The nanobody in this study covered a largely helical face of a DUF4258 domain-containing protein from Fusobacterium, together with a neighbouring strand and loop and the start of the chain.

Target sequence: MANIFTTRRIREELDLRNLACVVGTILRNENKEDIDDLQIFNLQETTMINKQEVPERIEQIPLGYKNNQKCSVWAVKSIDPTYGEVWTIMYPSEY

Starting nanobody: EVQLVESGGGVVQPGGSLRLSCVASRIDVSLSLMAWYRQTPGNQRDWLATIVLGGITFYADSVKGRFTVSRDNAKNTVYLQMNSLRPEDTALYYCRDVLGDYWGQGTLVTVSS

The predicted pose of the binder on its target:
């Protein structure tokens, strides 16, 4: 079971409903095969697009609300010496 | 201190149904990312279902179509409706506030074959 971290900017700036959808998708994806260490989330008005490059996959996920914060958010998997597998949620500019 | 209290576990025959409850205090479940997990002896906790702030739900493939997560904001309670139960669903079931990383004590579900 991987731990979920966020950058300071994500904690301070990202709408909590958007963050919840990103985290919910990461948790669901943990049970799937061939999950890339980089997960890309494009948050649109009524949908979130989750995609990865290797192997190439794309999925549209309805948000269930009207989002006023269109943006791109990344989740990057890494191994932390203390916490083991970690997904860190960040803006692309923070990569 | 945040407290999560699960209830509704018990013994049920295969094919039966149970509804688990998770009553939260000192957090608002409508503003939280709430999830259900289960654990069998000697294994890690397995994620089952999540309900997010907008009411959208996510399910593990192993329970999709059989389990339904929901919440009642007036009661500050999250539910897991479990239908078509199988012996392999026997486990200790936990609710979790994912972002706060708080866990309940768990409620035991036994599905006797």
């Amino acid at each position: 079971m991987a731990n979920i971290f966020t950058t300071r900017r994500i904690r301070e700036e990202l709408d909590l409903r958007n963050l919840a959808c990103v985290v919910g998708t990461i948790l669901r994806n943990e049970n799937k095969e061939d999950i890339d260490d980089l997960q890309i989330f494009n948050l649109q008005e009524t949908t979130m697009i989750n995609k990865q490059e290797v192997p190439e996959r794309i999925e549209q996920i309805p948000l269930g609300y009207k989002n006023n914060q269109k943006c791109s958010v990344w989740a990057v998997k890494s191994i932390d010496p203390t916490y083991g597998e970690v997904w860190t949620i960040m803006y692309p500019s923070e990569y | 201190e945040v407290q999560l209290v699960e209830s509704g576990g018990g013994v049920v025959q295969p094919g039966g149904s149970l509804r688990l409850s998770c009553v939260a205090s000192r957090i608002d479940v409508s503003l939280s990312l709430m999830a259900w997990y289960r654990q069998t002896p000697g294994n890690q906790r397995d994620w089952l279902a999540t309900i997010v702030l907008g009411g959208i739900t996510f399910y593990a493939d192993s329970v999709k179509g059989r389990f339904t997560v929901s919440r009642d904001n007036a009661k500050n309670t999250v539910y897991l409706q479990m239908n078509s139960l199988r012996p392999e669903d026997t486990a200790l079931y936990y609710c979790r506030d994912v972002l706060g990383d708080y866990w309940g004590q768990g409620t035991l579900v036994t599905v006797s074959s």

Residues are numbered sequentially along each chain, not by an antibody scheme. All structures, and all verdicts on whether binding rose, fell or held, came from computation rather than measurement.

At the start, the binder's L33 in CDR1, V52, L53 and F58 in CDR2, and V98 in CDR3 lay against the target's helical surface between L16 and R28. The binder's I56 reached the target's loop at L63. From the framework, W47 met target L27 and R28, while Y37, Q44 and W103 met target M1. Each round changed the reference, meaning the best design so far, and was compared with it.

## Round 1: G54→S

The binder's G54, in CDR2, had no steady contact with the target. Predicted affinity increased with G54→S, and the variant became the reference. S54 formed a hydrogen bond to the backbone of target L63 and packed against Y65. A small hydroxyl side chain probably suited the exposed backbone of this loop.

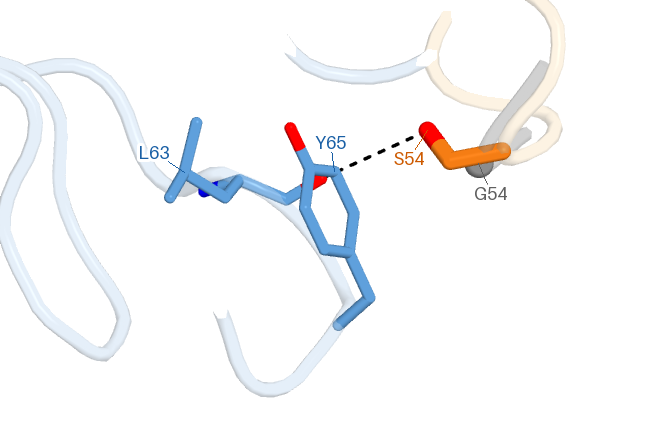
G54→S near target L63 and Y65, with the old residue in gray, the new in orange and the target in blue. Each close-up shows one of several predicted models, with close polar atoms joined by dashes; some don't hold up in repeat predictions, and the text doesn't count them.

## Round 2: S54→N

S54→N replaced the serine that bonded to target L63 and touched Y65. Predicted affinity decreased sharply. N54 kept Y65 but lost the hydrogen bond, and binder L53 lost target R17. Asparagine can also donate hydrogen bonds, but its larger amide apparently did not fit the same geometry.

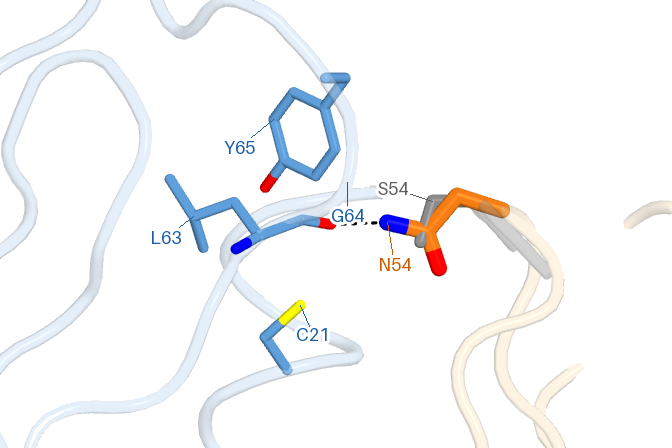
S54→N beside target L63, G64 and Y65.

## Round 3: L33→I and F58→N

The binder's L33 rested on target A20 and V23, and F58 on G24, R28 and I61. Together, L33→I and F58→N caused a large decrease in predicted affinity, and no reliable binding pose emerged. Losing the broad aromatic ring was a plausible cause, though the altered branching at 33 could also have mattered.

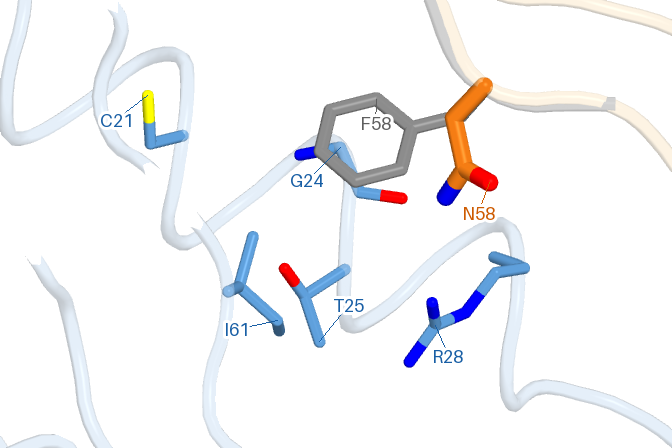
F58→N, overlaid on the reference pose, near target G24, R28 and I61.

## Round 4: V98→F

In CDR3, V98→F enlarged a side chain that lay against target L27. This change alone decreased predicted affinity steeply. The model could not place the binder with confidence, which suggested that a site suited to valine had little room for a ring.

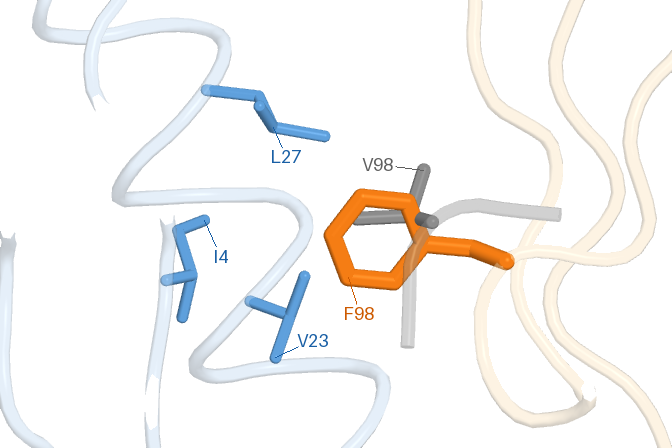
V98→F near target V23 and L27.

## Round 5: L33→Y and I56→H

L33→Y altered the contact with target A20 and V23, and I56→H the contact with L63. Predicted affinity decreased greatly, and the pose was uncertain. Both changes put polar rings against nonpolar partners, so either could have disturbed the packing.

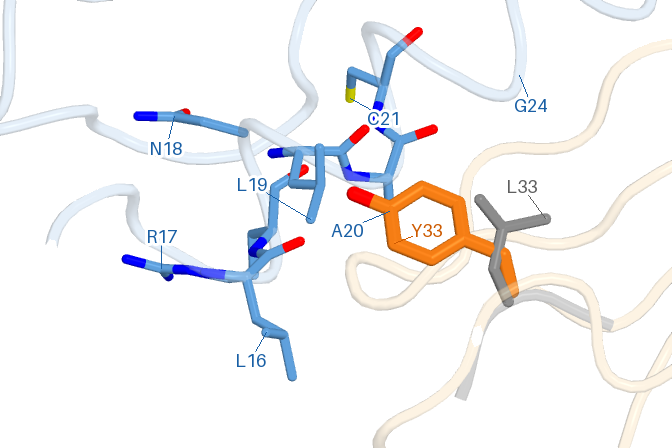
L33→Y, overlaid on the reference pose, near target L19, A20 and G24.

## Round 6: I56→N and D101→S

The binder's I56 packed against target L63, whereas D101 in CDR3 had no lasting partner. With I56→N and D101→S came a large decrease in predicted affinity. No dependable complex was found. An amide is a poor match for leucine, making position 56 the likelier, though unproven, cause.

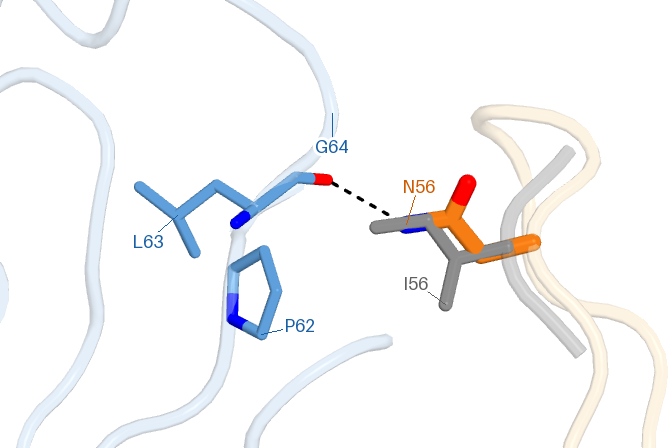
I56→N beside target P62, L63 and G64.

## Round 7: L53→F and D101→E

L53→F changed the residue lying on target L16 and R17, and D101→E lengthened an acid with no steady contact. Predicted affinity decreased. F53 kept both partners and added target A20, while E101 only grazed N3. These contacts did not explain the decline.

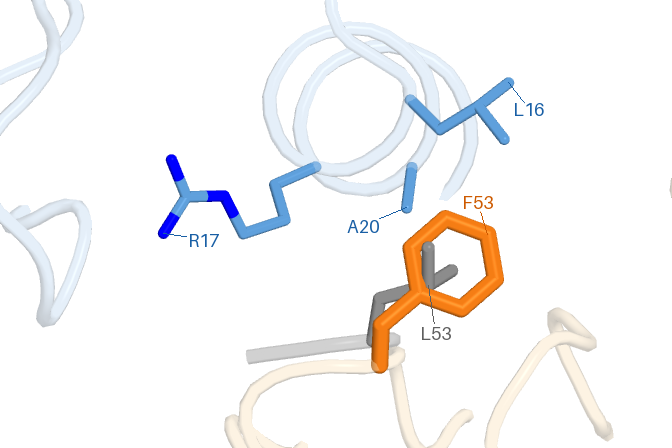
L53→F against target L16, R17 and A20.

## Round 8: S54→W and R96→K

S54→W replaced the hydrogen-bonding partner of target L63, and R96→K changed a CDR3 residue that brushed N3. The pair decreased predicted affinity substantially. W54 spread over target R17, A20, C21 and Y65, and K96 still brushed N3. However, the hydrogen bond vanished, binder I56 lost target L63, and binder F58 lost I61. The indole may have gained its contacts by displacing its neighbours.

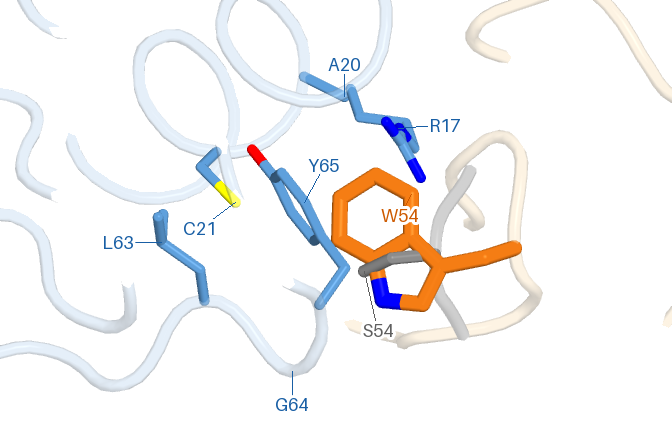
S54→W among target R17, A20, C21, L63 and Y65.

## Round 9: S54→I and R96→W

The same binder positions, facing target L63 and Y65 and lightly touching N3, received S54→I and R96→W. Predicted affinity again decreased by a wide margin, this time without a trustworthy pose. Isoleucine has no hydroxyl to offer the loop, and tryptophan might have crowded CDR3, but their effects could not be separated.

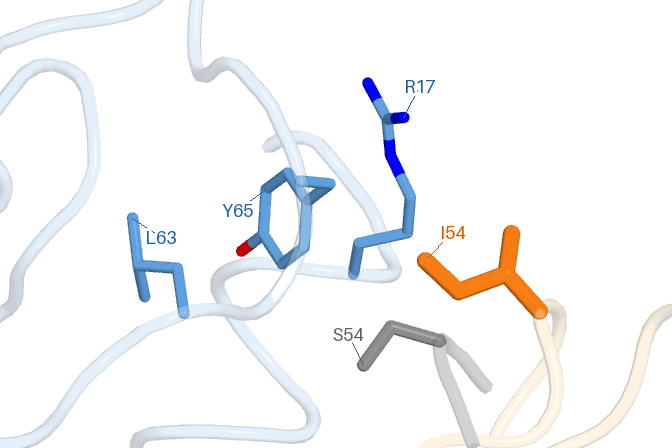
S54→I near target R17, L63 and Y65.

## Round 10: V52→I, I56→G and F58→G

In CDR2, V52 touched target A20, I56 touched L63, and F58 covered G24, R28 and I61. V52→I, I56→G and F58→G produced a steep decrease in predicted affinity and left the binding mode unresolved. The glycines removed two hydrophobic side chains and probably loosened the loop, obscuring any effect at 52.

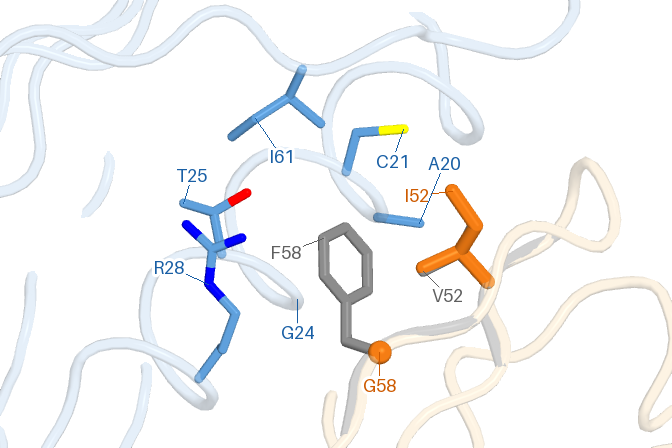
F58→G and V52→I, overlaid on the reference pose, near target A20, G24, R28 and I61.

## Round 11: L53→F, I56→V and Y59→N

L53→F, I56→V and Y59→N changed CDR2 residues that respectively met target L16 and R17, packed against L63, and skimmed R28. Predicted affinity decreased. F53 again added target A20, V56 only grazed P62, L63 and G64, and N59 still skimmed R28. Thinner packing on the loop may have contributed, as may the phenylalanine shared with round 7.

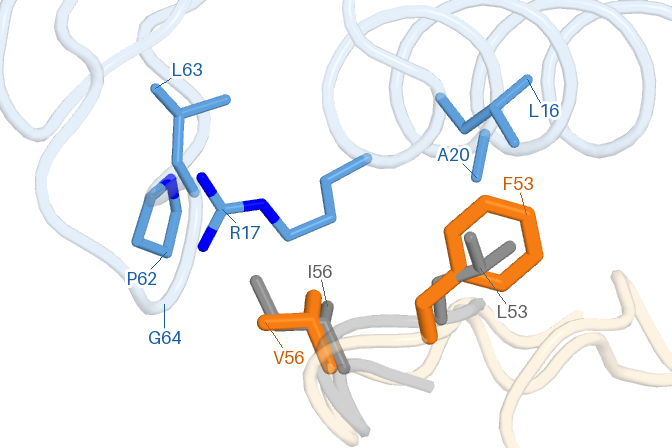
L53→F and I56→V near target L16, R17, A20 and L63.

## Round 12: V52→F and R96→Y

V52→F and R96→Y put rings where the binder had packed against target A20 and brushed N3. A large decrease in predicted affinity followed, with no convincing pose. Alanine lets a partner approach the helix closely, so a ring at 52 may have been too bulky, although Y96 was not tested separately.

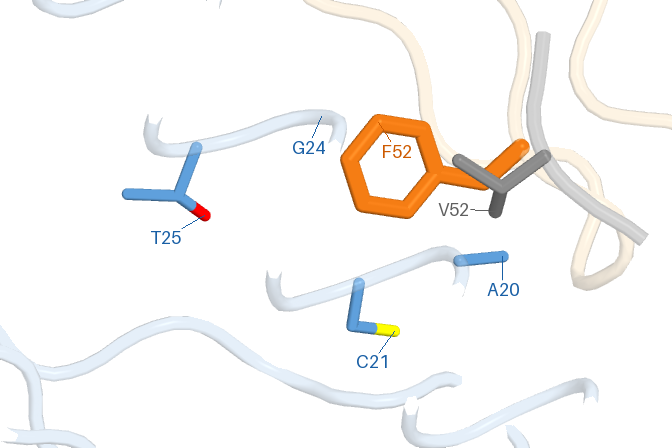
V52→F near target A20, C21 and G24.

## Round 13: L33→F and L53→M

Two binder leucines changed, L33→F over target A20 and V23, and L53→M over L16 and R17. Predicted affinity decreased strongly, and the binder's placement was doubtful. Both replacements were hydrophobic, suggesting that shape mattered as well as polarity.

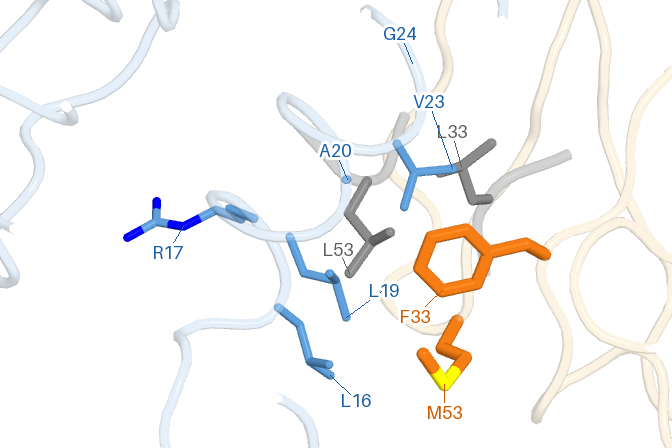
L33→F and L53→M near target L16, R17, A20 and V23.

## Round 14: S54→Y

S54→Y exchanged the small residue touching target L63 and Y65 for a phenol. On its own, it decreased predicted affinity sharply. Y54 lay against target R17, without the hydrogen bond. Binder I56 shifted from target L63 to Y65, and binder F58 traded I61 for C21. As with tryptophan, bulk here appeared to disrupt CDR2's fit.

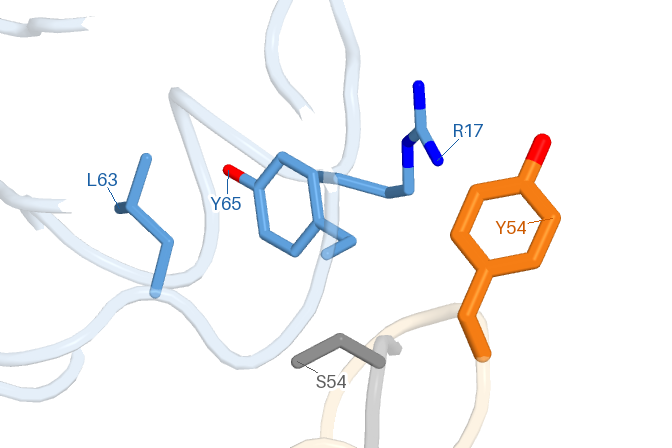
S54→Y near target R17, L63 and Y65.

## Round 15: L33→N and F58→N

L33→N and F58→N placed amides where the binder had covered target A20 and V23, and G24, R28 and I61. The decrease in predicted affinity was large, and no pose was credible. Burying amides without hydrogen-bond partners is costly, which could have applied at either site.

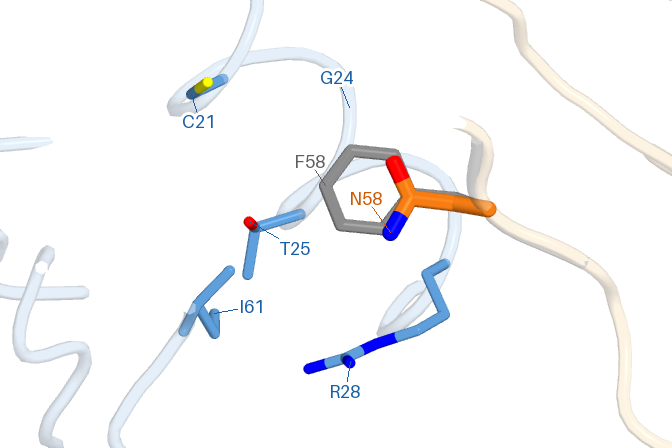
F58→N, overlaid on the reference pose, beside target G24, T25, R28 and I61.

## Round 16: L33→N and F58→Y

L33→N, facing target A20 and V23, was next paired with F58→Y, facing G24, R28 and I61. Predicted affinity decreased heavily, and the complex remained uncertain. Keeping a ring at 58 was therefore not enough, though either the amide or the added hydroxyl might have been responsible.

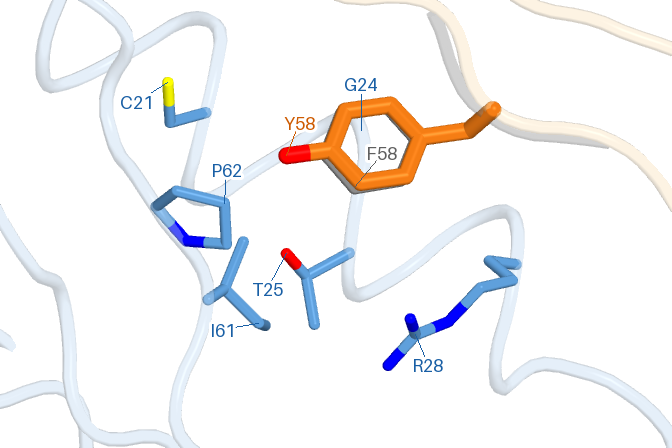
F58→Y, overlaid on the reference pose, near target G24, R28 and I61.

## Round 17: L33→V and L99→F

The binder's L33 touched target A20 and V23, while L99 in CDR3 touched L19 and V23. L33→V and L99→F increased predicted affinity greatly, and this variant became the reference. V33 retained A20, and F99 covered target L16, L19 and A20. Shrinking one side chain may have made room for the other's ring on this hydrophobic patch, but neither change was tested alone.

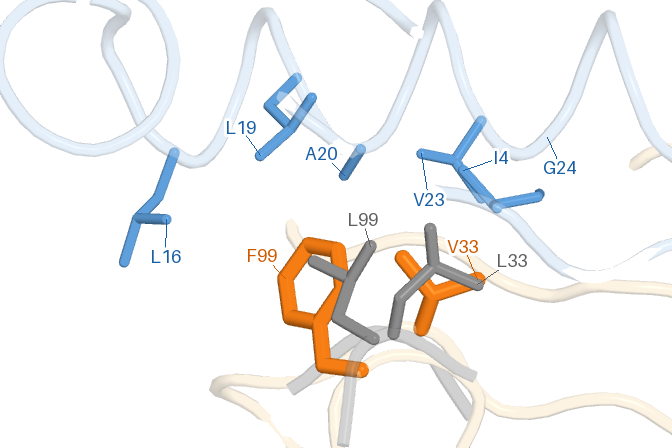
L99→F and L33→V against target L16, L19, A20 and V23.

## Round 18: F58→M and R96→N

In the new reference, binder F58 packed against target G24, T25, R28 and I61, and R96 grazed L27. After F58→M and R96→N, predicted affinity decreased steeply and no pose could be trusted. Flexible methionine may have been a poor substitute for a flat ring, although losing the arginine could also have contributed.

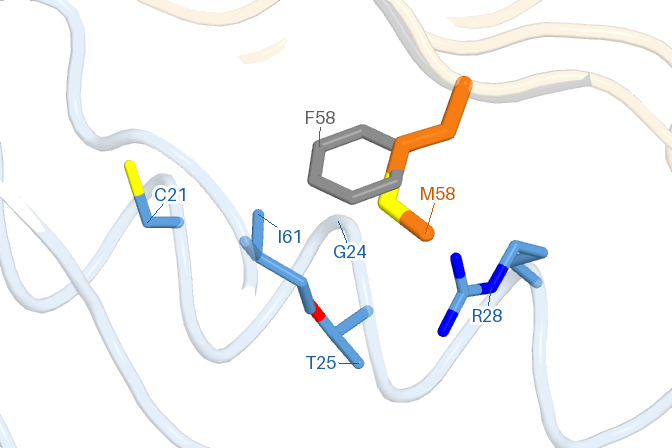
F58→M, overlaid on the reference pose, near target G24, T25, R28 and I61.

## Round 19: L31→R, L53→I and D101→N

The binder's L31 in CDR1 had no steady contact, L53 lay on target L16 and R17, and D101 brushed N3. With L31→R, L53→I and D101→N, predicted affinity increased, and all three were kept. R31 grazed target L16, I53 added A20, N101 still brushed N3, and binder V33 regained V23. Isoleucine may have fitted the helix more snugly, but the credit could not be assigned, and F53 had also reached A20 in less favorable variants.

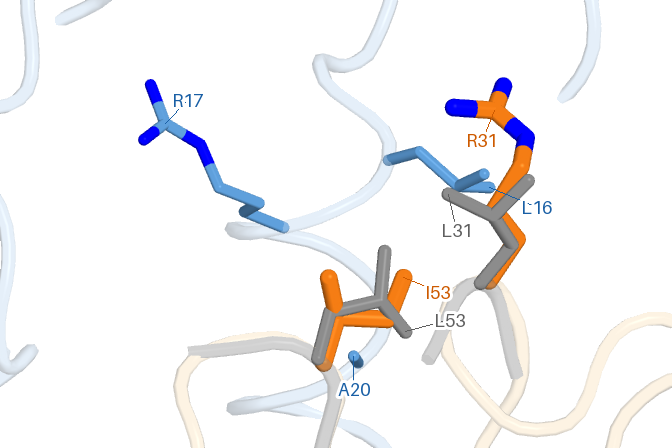
L53→I and L31→R near target L16, R17 and A20.

## What the predictions favored

The round 19 design was the best overall, with a confidently modelled interface and a large increase in predicted affinity over the start. It carried L31→R, L33→V, L53→I, G54→S, L99→F and D101→N.

Final nanobody: EVQLVESGGGVVQPGGSLRLSCVASRIDVSRSVMAWYRQTPGNQRDWLATIVISGITFYADSVKGRFTVSRDNAKNTVYLQMNSLRPEDTALYYCRDVFGNYWGQGTLVTVSS

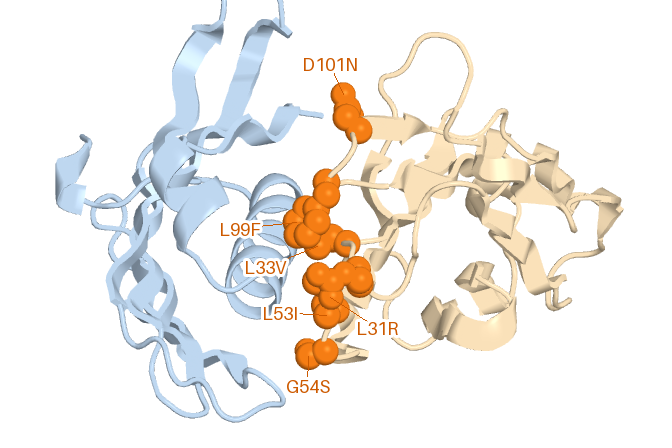
The final complex, with the target in pale blue, the binder in pale orange and the changed side chains as orange spheres.

The predictions favored closely fitted hydrophobic side chains on the target's helical face. Compact binder residues V33, V52 and I53 surrounded target A20, and V98 met L27. Aromatic residues covered broader patches: F99 on target L16, L19, A20 and V23, and F58 on G24, R28 and I61. Framework W47 lay on target L27, R28 and N31, with Y37 and W103 on M1. At the target's loop, the preferred arrangement was a small serine at binder position 54, bonded to the L63 backbone, with I56 nearby on G64.

The clearest things to avoid were larger residues at binder position 54 and phenylalanine at 98. Variants with rings at 33, 52 or 53, polar residues at 33 or 56, or any tested replacement of I56, F58 or R96 also had lower predicted affinity, though always alongside other changes. Extra contacts did not ensure a predicted gain, particularly when existing ones were lost.